# An antibody Fv against a Bacillus subtilis lipoyl-binding domain

The target was the lipoyl-binding domain of the lipoamide acyltransferase component of the *Bacillus subtilis* branched-chain alpha-keto acid dehydrogenase complex. The site lay across two neighbouring loops and their flanking strands, mixing exposed aromatic rings and prolines with charged side chains.

Target sequence: IEQMTMPQLGESVTEGTISKWLVAPGDKVNKYDPIAEVMTDKVNAEVPSSFTGTITELVGEEGQTLQVGEMICKIE

Starting Fv: VH: QVQLVQSGAEVKKPGSSVKVSCKASGGTSRITEDSWVRQAPGQGLEWMGGILSFDSLVNYAQKFQGRVTITADESTSTAYMELSSLRSEDTAVYYCARLEITFSSGSSITTHYEMIWGQGTTVTVSS VL: QSALTQPASVSASPGQSITISCTGTSSLFGRYGILSWYQQHPGKAPKLLIFDVSKRASGVSHRFSGSKSGNTASLTISGLQAEDEADYYCASENDNNEDVFGTGTKVTVL

Predicted structure:
């Protein structure tokens, strides 16, 4: 029901590449749990969950580059 | 270690608004949530809302929906909480609190939490 | 609105152990590991003691421990000391993504 998006990982960063998903559909997560590793032009960073709930859908694939603000997964 | 310094005490008339600032210094994590919690005299803690740094998501307690606005200015490391249409029941100490989150990498990822609170801002609403 | 209910007060002599209960609804406590405990001395800001039910925050004495069973979470303070006299609050997140504080417990030492 809620959507999580690619966060801004640096002041000038406009996109990030999903290097690894740390969760799968059906997984239960707490807020702040790491859900993905994302690579930008300068840094790698973990992306935390913005919600507590169950992952319903992963939108981006590993290796895919997404713009800041694009949906990367769904959680309920 | 992060330090949170809040703006000074305020005395307000009913129907007016107050905006409390919370300036952070010394923080090292880019993953934070700044929360606002108030405490009326002799009462317990009451969560008002919070803002997540990494996606700018703002959550408000339903009790304050429509009266509270929480913002952050990343360039000055300052969060703000504005409460409008003040009533005598809004007399309280208003705290900001920052949760800093860090991940340790390795074969499994460990989440580390660090929380610090501001000193509090007393807001008095008198008729 | 879902509430987290705590006893109003608990007292014991120095050196004893006390347990503070925090009772919620099944919908509130069905949210995985979201539960924390805070300590507040008079005139001071709260301090995080326990997060994720049972994990101690940095610098918090091992005398503090947390647990959860069913719809009740518990904070245990062993080896009670005078400085433990304070108000204690549990906190969790409700189904509307709002943080909720418990009703608070005043701990009196002696």
């Amino acid at each position: 029901i809620e959507q999580m998006t690619m966060p801004q990982l640096g002041e000038s960063v406009t996109e990030g590449t999903i290097s690894k998903w740390l969760v799968a559909p059906g997984d239960k997560v707490n807020k702040y749990d790491p859900i993905a590793e994302v690579m930008t032009d300068k840094v790698n960073a973990e992306v935390p969950s913005s919600f507590t709930g169950t992952i319903t859908e992963l939108v981006g694939e590993e290796g895919q580059t997404l713009q800041v603000g694009e949906m990367i997964c769904k959680i309920e | 270690q992060v330090q949170l310094v809040q703006s000074g005490a305020e005395v307000k008339k009913p129907g007016s608004s107050v905006k409390v600032s919370c300036k952070a210094s010394g923080g090292t994590s880019r993953i934070t949530e700044d929360s606002w919690v108030r405490q009326a005299p002799g009462q317990g803690l009451e969560w008002m809302g919070g803002i997540l740094s990494f996606d700018s998501l703002v959550n408000y307690a339903q009790k304050f929906q429509g009266r509270v606005t929480i913002t952050a200015d990343e360039s000055t490391s300052t969060a703000y909480m504005e409460l409008s249409s003040l009533r005598s029941e809004d007399t309280a100490v208003y705290y900001c609190a920052r949760l800093e989150i860090t991940f340790s990498s390795g074969s499994s990822i460990t989440t580390h939490y660090e929380m610090i609170w501001g000193q509090g801002t007393t807001v008095t609403v008198s008729s | 609105q879902s509430a987290l209910t705590q006893p109003a007060s608990v007292s014991a002599s120095p050196g004893q152990s006390i347990t503070i209960s925090c009772t919620g609804t099944s919908s509130l406590f069905g949210r995985y590991g979201i539960l924390s405990w805070y300590q507040q001395h008079p005139g001071k800001a709260p301090k995080l003691l326990i997060f994720d039910v049972s994990k101690r925050a940095s610098g918090v004495s091992h005398r503090f421990s947390g647990s959860k069973s069913g719809n009740t979470a518990s904070l245990t303070i062993s080896g009670l000391q005078a400085e433990d006299e304070a108000d204690y609050y549990c906190a969790s997140e409700n189904d509307n993504n709002e943080d909720v504080f418990g009703t608070g417990t005043k701990v009196t030492v002696l």

No experiments informed this work; all structures and binding effects were computed. HC and LC mark the antibody's heavy and light chains, and numbering is sequential along each chain.

In the starting model, the HC loops surrounded target Y32 and covered target P34 and P48, while the LC lay along target K28, N30 and T52. HC E33 and LC E93 both formed salt bridges with target K31. Each mutant was built on, and compared with, the best design up to then, called the working design.

## HC I31→F and HC T111→K

This pair was predicted to stabilize the complex. In CDR-H1, isoleucine had reached only target P48, whereas the phenylalanine ring also met target P7, L9 and E46. In CDR-H3, threonine had grazed target Y32 and P34; lysine lay against that tyrosine and formed a salt bridge with target D33. Either the wider nonpolar contact or the charge pairing could have helped, and both replacements entered the working design.

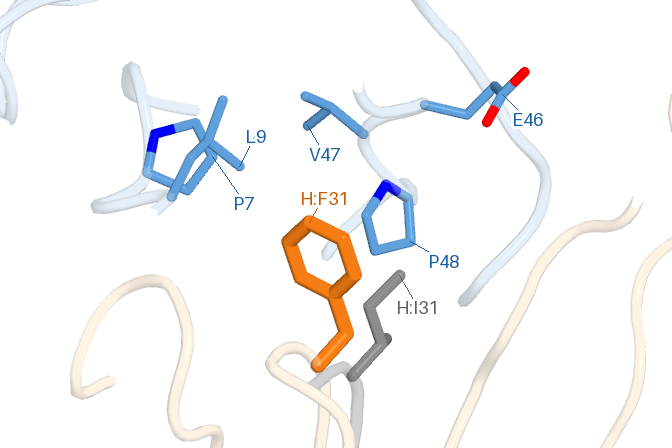
HC I31→F beside target P7, L9, E46 and P48, with the old side chain gray, the new one orange and target residues blue. The close-ups each come from a single predicted structure, whose polar contacts are dashed; only those that persist from model to model count as bonds in the text.

## HC K111→D and LC I34→M

The predicted effect was negative. Aspartate gave up the lysine's contacts with target Y32 and D33, and nearby HC I109 lost its hold on the target. In CDR-L1, methionine kept the isoleucine's contacts with target N30 and T52 and added target K31. Putting an acid where a base had paired with an aspartate seemed the likelier problem. Neither replacement was kept.

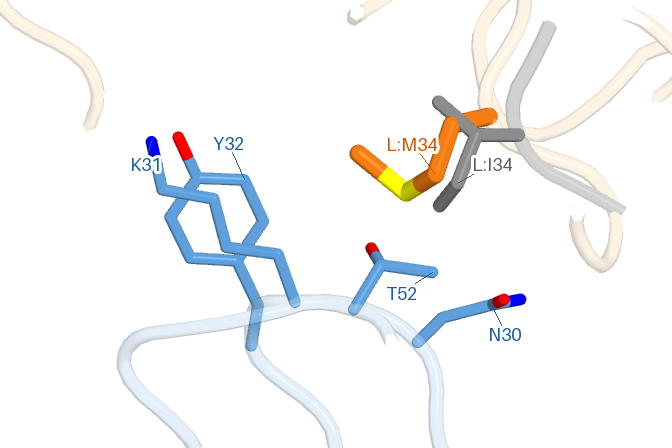
LC I34→M with target N30, K31, Y32 and T52.

## HC L57→F and HC Y113→T

By the model, this mutant was about as likely to bind as the working design, which stayed in place. Phenylalanine in CDR-H2 rested on target F51 just as leucine had. Threonine in CDR-H3 no longer reached target Y32, suggesting that this contact was dispensable, unless the other replacement compensated.

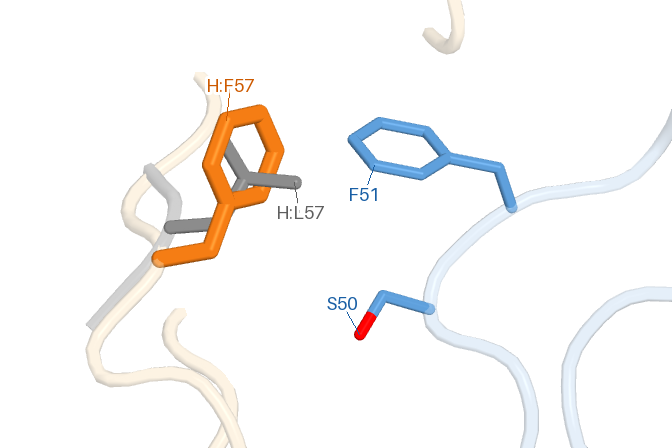
HC L57→F next to target S50 and F51.

## HC S105→R and LC G33→D

Together these made binding more likely, by the model. The CDR-H3 serine had only brushed target E46, but arginine's long, positive side chain formed salt bridges with target E37 and E46. LC D33 hydrogen-bonded to target N30 through its own backbone, where glycine had made only slight contact in the preceding model. HC K111 and HC Y113 also gained hydrogen bonds to the backbone of target K31. The arginine offered the clearest rationale, though it was not tested alone. Both replacements were carried forward.

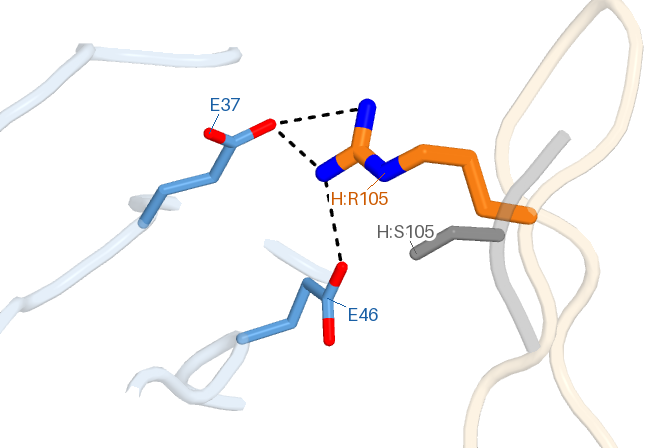
HC S105→R with target E37 and E46.

## HC D55→V and LC I34→Y

The predicted effect was neutral. In CDR-H2, valine traded the aspartate's hydrogen bond to target S50 for nonpolar contact with target P7. Tyrosine retained the contacts with target N30 and T52, added target K31 and made a backbone hydrogen bond to target N30. Meanwhile, HC Y113 lost its hydrogen bond and LC D52 its packing against target N30. Gains and losses may have cancelled, and the working design was unchanged.

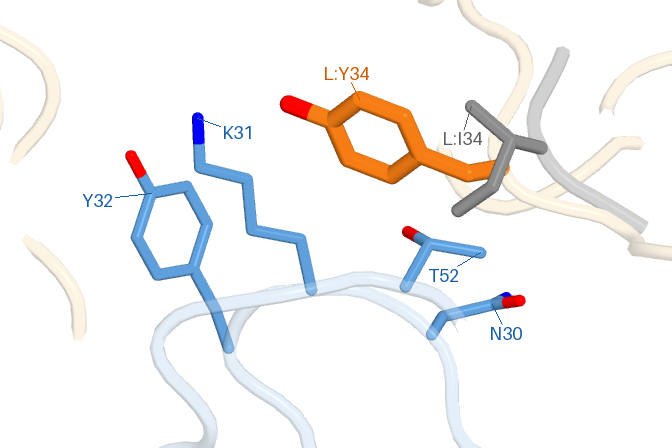
LC I34→Y among target N30, K31, Y32 and T52.

## HC L52→A and LC D52→S

These were predicted to leave stability essentially unchanged and were not adopted. Leucine had touched target Y32 and S50, whereas alanine only skimmed the tyrosine. In CDR-L2, serine abandoned a hydrogen bond to target N30 but removed a negative charge close to target D33. Relief of that repulsion may have offset the lost contacts.

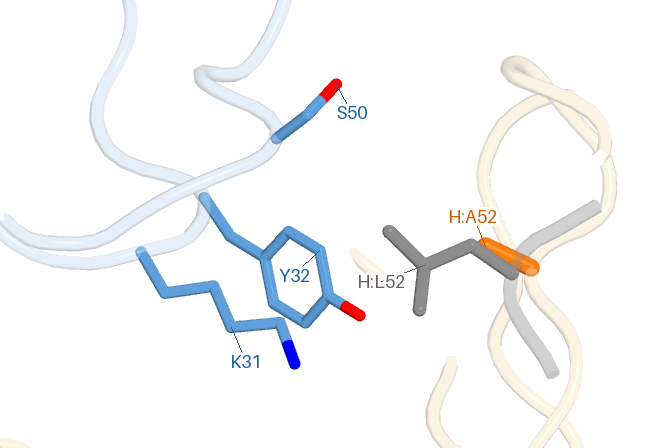
HC L52→A near target K31, Y32 and S50.

## HC L99→Y and LC D52→S

This combination was predicted to destabilize the complex severely and was discarded. The serine again made no lasting contact, but it had been tolerated in the previous mutant, so suspicion fell on CDR-H3. HC Y99 touched target Y32 as leucine had, yet HC L52 and HC F54 both lost that residue. The bulkier ring probably disturbed the fit around it.

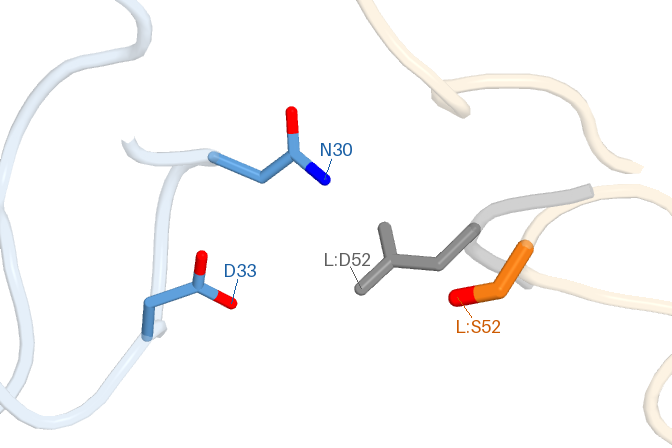
LC D52→S with target N30 and D33.

## HC E33→A and HC K111→Q

The mutant was less likely to bind, by the model, and was set aside. Alanine still touched target Y32 but forfeited the glutamate's hydrogen bond to it and the salt bridge with target K31. Glutamine hydrogen-bonded to target D33 without replacing the lysine's charge pairing or its contacts with target K31 and Y32. Losing complementary charges on this loop plausibly explained the decline, though their shares could not be separated.

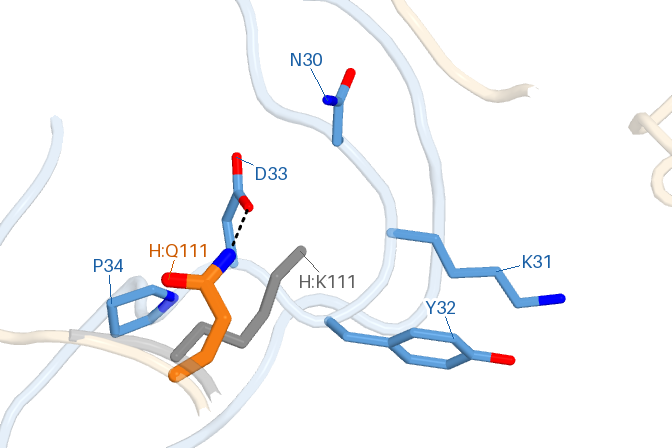
HC K111→Q along the target loop from N30 to P34.

## HC F31→P and LC Y32→L

Here the predicted effect was negative, and neither replacement was retained. Proline kept target P48 but lost target L9, as did the neighbouring HC R30. LC Y32 had lain across target K28, T52 and G53 and hydrogen-bonded to target T54; leucine held none of these. Removing the rings apparently loosened both edges of the interface.

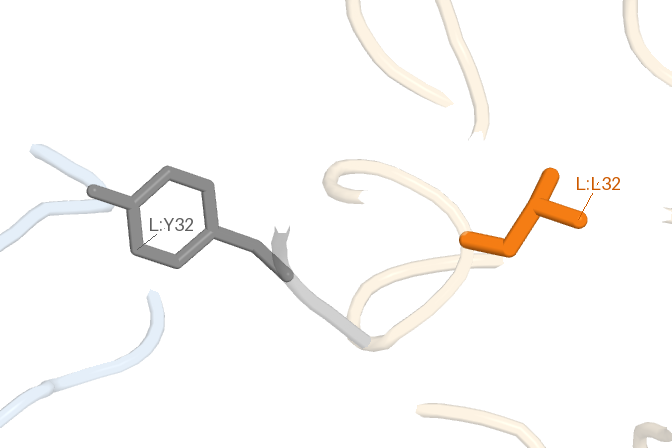
LC Y32→L, with the old binder laid onto the new pose and no target residue close enough to be drawn.

## HC L57→M and LC D33→H

The model made this mutant less likely to bind, so the working design stood. Methionine met target F51, as leucine and phenylalanine had. Histidine lost the backbone hydrogen bond to target N30, and adjacent LC Y32 lost its bond to target T54. A shift in CDR-L1 therefore seemed the more probable cause.

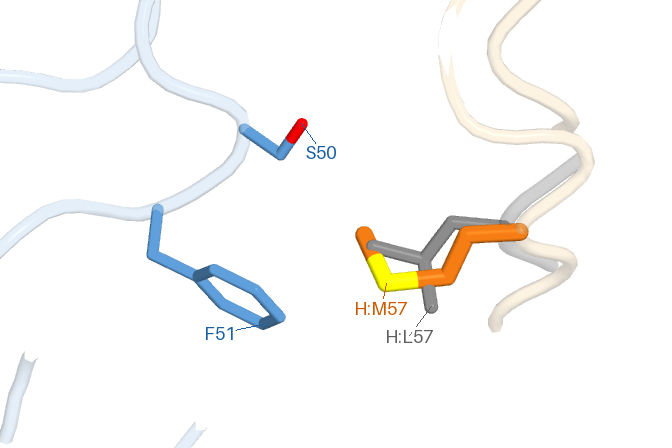
HC L57→M beside target S50 and F51.

## LC R31→E and LC I34→V

The predicted effect was negligible, and the pair was not taken up. Arginine had scarcely met target K28, whereas glutamate formed a salt bridge with it. Valine preserved the isoleucine's contacts with target N30 and T52. The new ion pair brought no evident benefit, perhaps because water competes well for charges at an interface's rim.

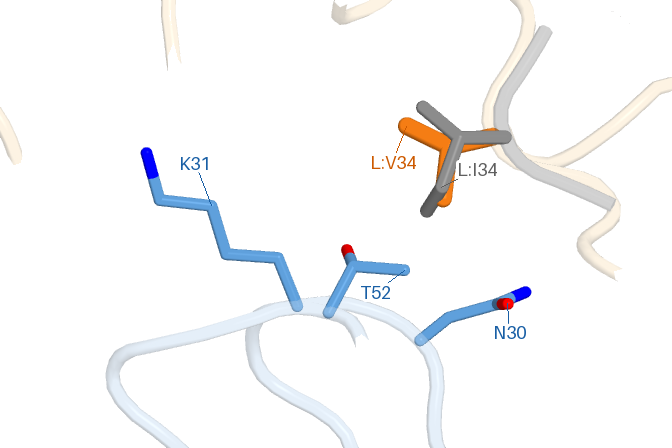
LC I34→V with target N30, K31 and T52.

## HC F31→W and HC I101→N

A large destabilization was predicted, and both replacements were dropped. Tryptophan kept target L9 and P48 and added target P7. In CDR-H3, asparagine still touched target Y32, although HC L52 no longer did. The contacts alone hardly explained so large a decline; a polar amide may have suited the tyrosine's surroundings poorly, or the indole may have been too bulky.

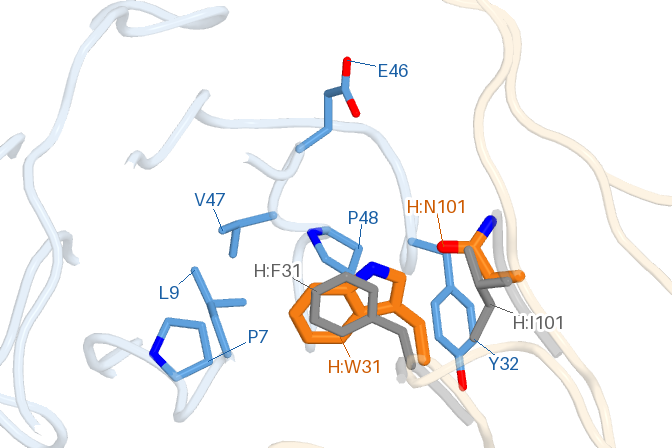
HC F31→W and HC I101→N with target P7, L9, Y32, E46 and P48.

## HC R30→T and HC L99→F

By the model, binding became far less likely, and the mutant was rejected. The CDR-H1 arginine had leaned on target L9 and hydrogen-bonded to its backbone; threonine hardly reached it. Phenylalanine made only glancing contact with target Y32, which HC L52 and HC F54 again lost. The resemblance to HC L99→Y suggested that a ring fitted badly here, although the arginine's loss may also have mattered.

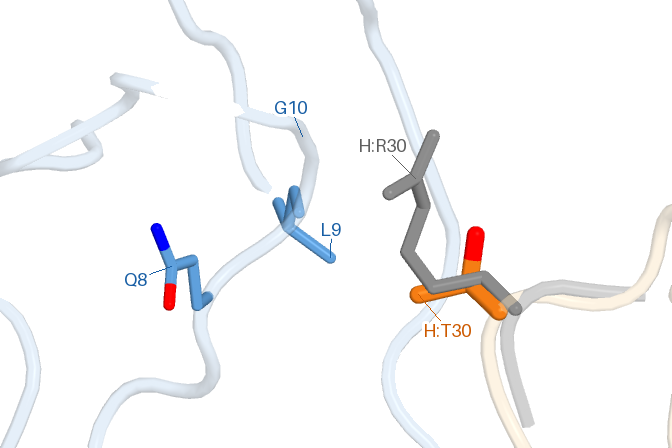
HC R30→T near target Q8, L9 and G10.

## HC K111→I and LC I34→D

The predicted effect was strongly negative, and neither was kept. Isoleucine rested against target D33 and P34 but could supply neither the lysine's salt bridge nor its hydrogen bond. Aspartate exchanged packing against target N30 and T52 for a hydrogen bond to the threonine. Every mutant that gave up HC K111 had now fared worse, always alongside a second replacement.

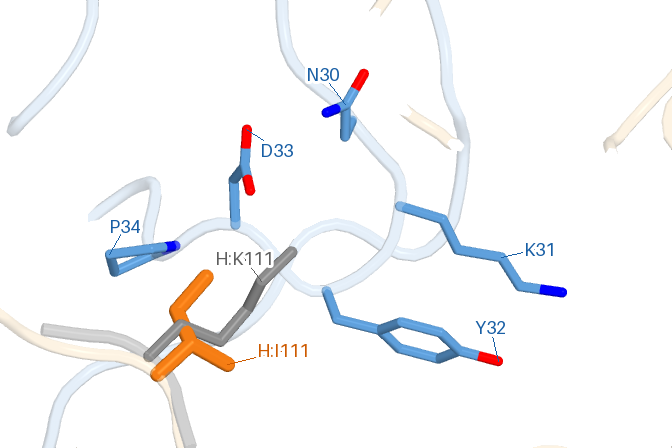
HC K111→I with target N30, K31, Y32, D33 and P34.

## HC F31→V and HC F103→P

This mutant was much less likely to bind, by the model, and was abandoned. It could not be placed reliably on the target, so its contacts were unknown. HC F31 had covered target L9 and P48, and HC F103 had spanned target D33, P34, E46 and P48. Removing both rings probably stripped away much of the nonpolar contact, and proline may also have distorted CDR-H3.

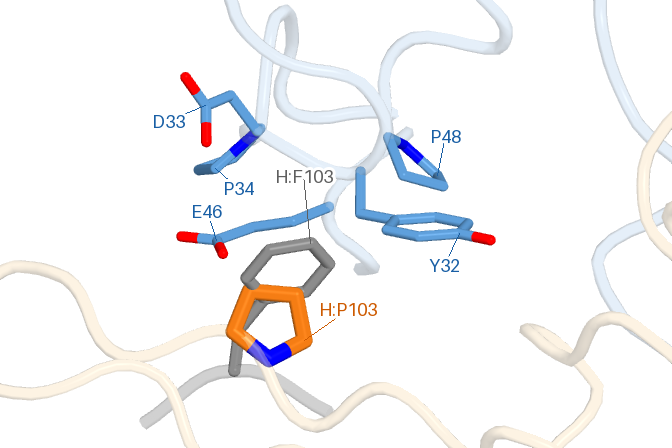
HC F103→P with target Y32, D33, P34, E46 and P48.

## HC T32→Y and LC I34→Y

The pair was predicted to destabilize the complex and went no further. Neither threonine nor tyrosine at HC 32 engaged the target consistently. LC Y34 behaved much as before, while also reaching target Y32, and the contacts of HC Y113 and LC D52 again suffered. Since that tyrosine had appeared in a neutral mutant, an indirect effect through CDR-H1 was possible, but the contacts did not settle it.

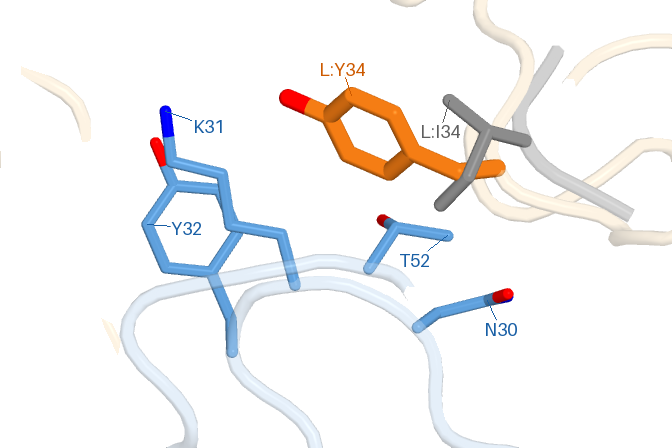
LC I34→Y against target N30, K31, Y32 and T52.

## HC F54→T and LC D33→Y

Binding was less likely, by the model, and the working design was retained. The CDR-H2 phenylalanine had covered target Y32, P48 and S50. Threonine offered only a hydrogen bond to target S50, while HC D55 lost its own. LC Y33 kept the backbone bond to target N30 and added packing there. A small polar group seemed a poor exchange for the phenyl ring.

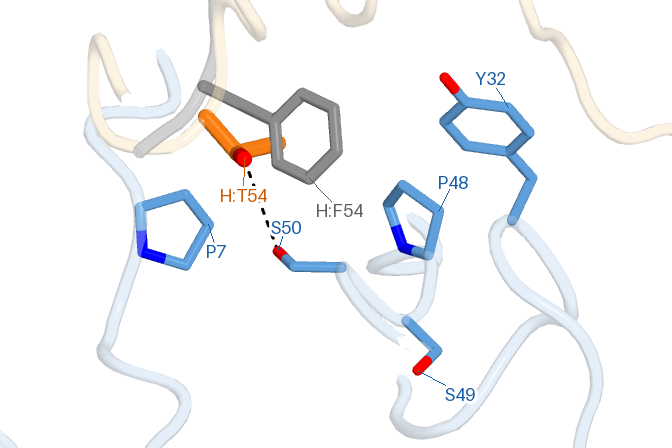
HC F54→T with target P7, Y32, P48, S49 and S50.

## HC D55→V and LC N97→Q

The predicted effect was positive. Valine again swapped the hydrogen bond to target S50 for contact with target P7. Next door, HC F54 gained target P7 and a backbone-to-backbone hydrogen bond with target Q8. In CDR-L3, the longer glutamine settled against target F51, which asparagine had only grazed. HC D55→V had been part of a neutral mutant earlier, so the gain could have reflected the glutamine or the absence of LC Y34. Both replacements were kept.

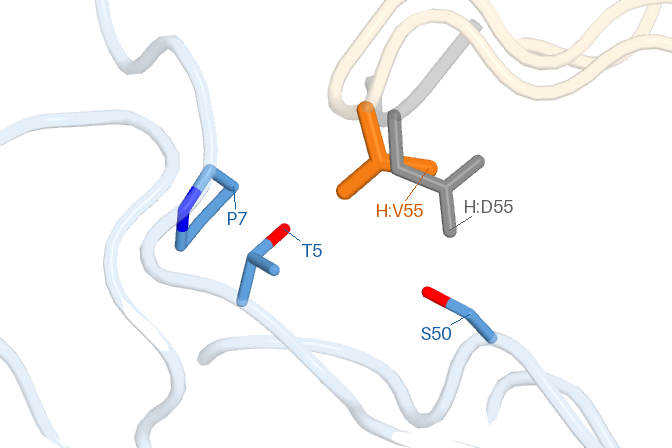
HC D55→V with target T5, P7 and S50.

## The resulting design

That mutant was the best overall. It carried HC I31→F, HC D55→V, HC S105→R, HC T111→K, LC G33→D and LC N97→Q. Its interface was modelled with confidence, and it was predicted to be far more likely to bind than the starting Fv.

Final Fv: VH: QVQLVQSGAEVKKPGSSVKVSCKASGGTSRFTEDSWVRQAPGQGLEWMGGILSFVSLVNYAQKFQGRVTITADESTSTAYMELSSLRSEDTAVYYCARLEITFSRGSSITKHYEMIWGQGTTVTVSS VL: QSALTQPASVSASPGQSITISCTGTSSLFGRYDILSWYQQHPGKAPKLLIFDVSKRASGVSHRFSGSKSGNTASLTISGLQAEDEADYYCASENDNQEDVFGTGTKVTVL

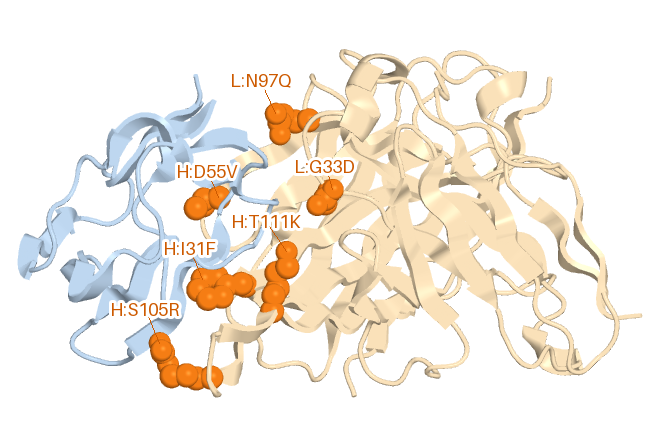
The whole final complex, with the target pale blue, the binder pale orange and side chains that differ from the start as orange spheres.

## What this target wanted from a binder

Because replacements came in pairs, these preferences remain inferences. The predictions favored a close nonpolar fit around target Y32, with aliphatic side chains at HC 99 and HC 101. They also favored phenylalanines at HC 31, HC 54 and HC 103 around target P48, and tyrosine at LC 32 over target K28, T52 and G53.

Around that core, the favored charges complemented the target's: HC K111 at target D33, HC R105 at target E37 and E46, and HC E33 and LC E93 at target K31. The best design completed its rim with HC R30 on target L9, HC V55 on target P7, LC D33 at target N30, and HC L57 and LC Q97 on target F51. An aliphatic residue sufficed at LC 34.

The predictions argued against rings at HC 99, a polar side chain at HC 101, shrinking the interface aromatics at HC 31, HC 54, HC 103 or LC 32, and removing the charges paired with target K31 and D33. Extra contacts at the rim did not by themselves guarantee better predicted binding.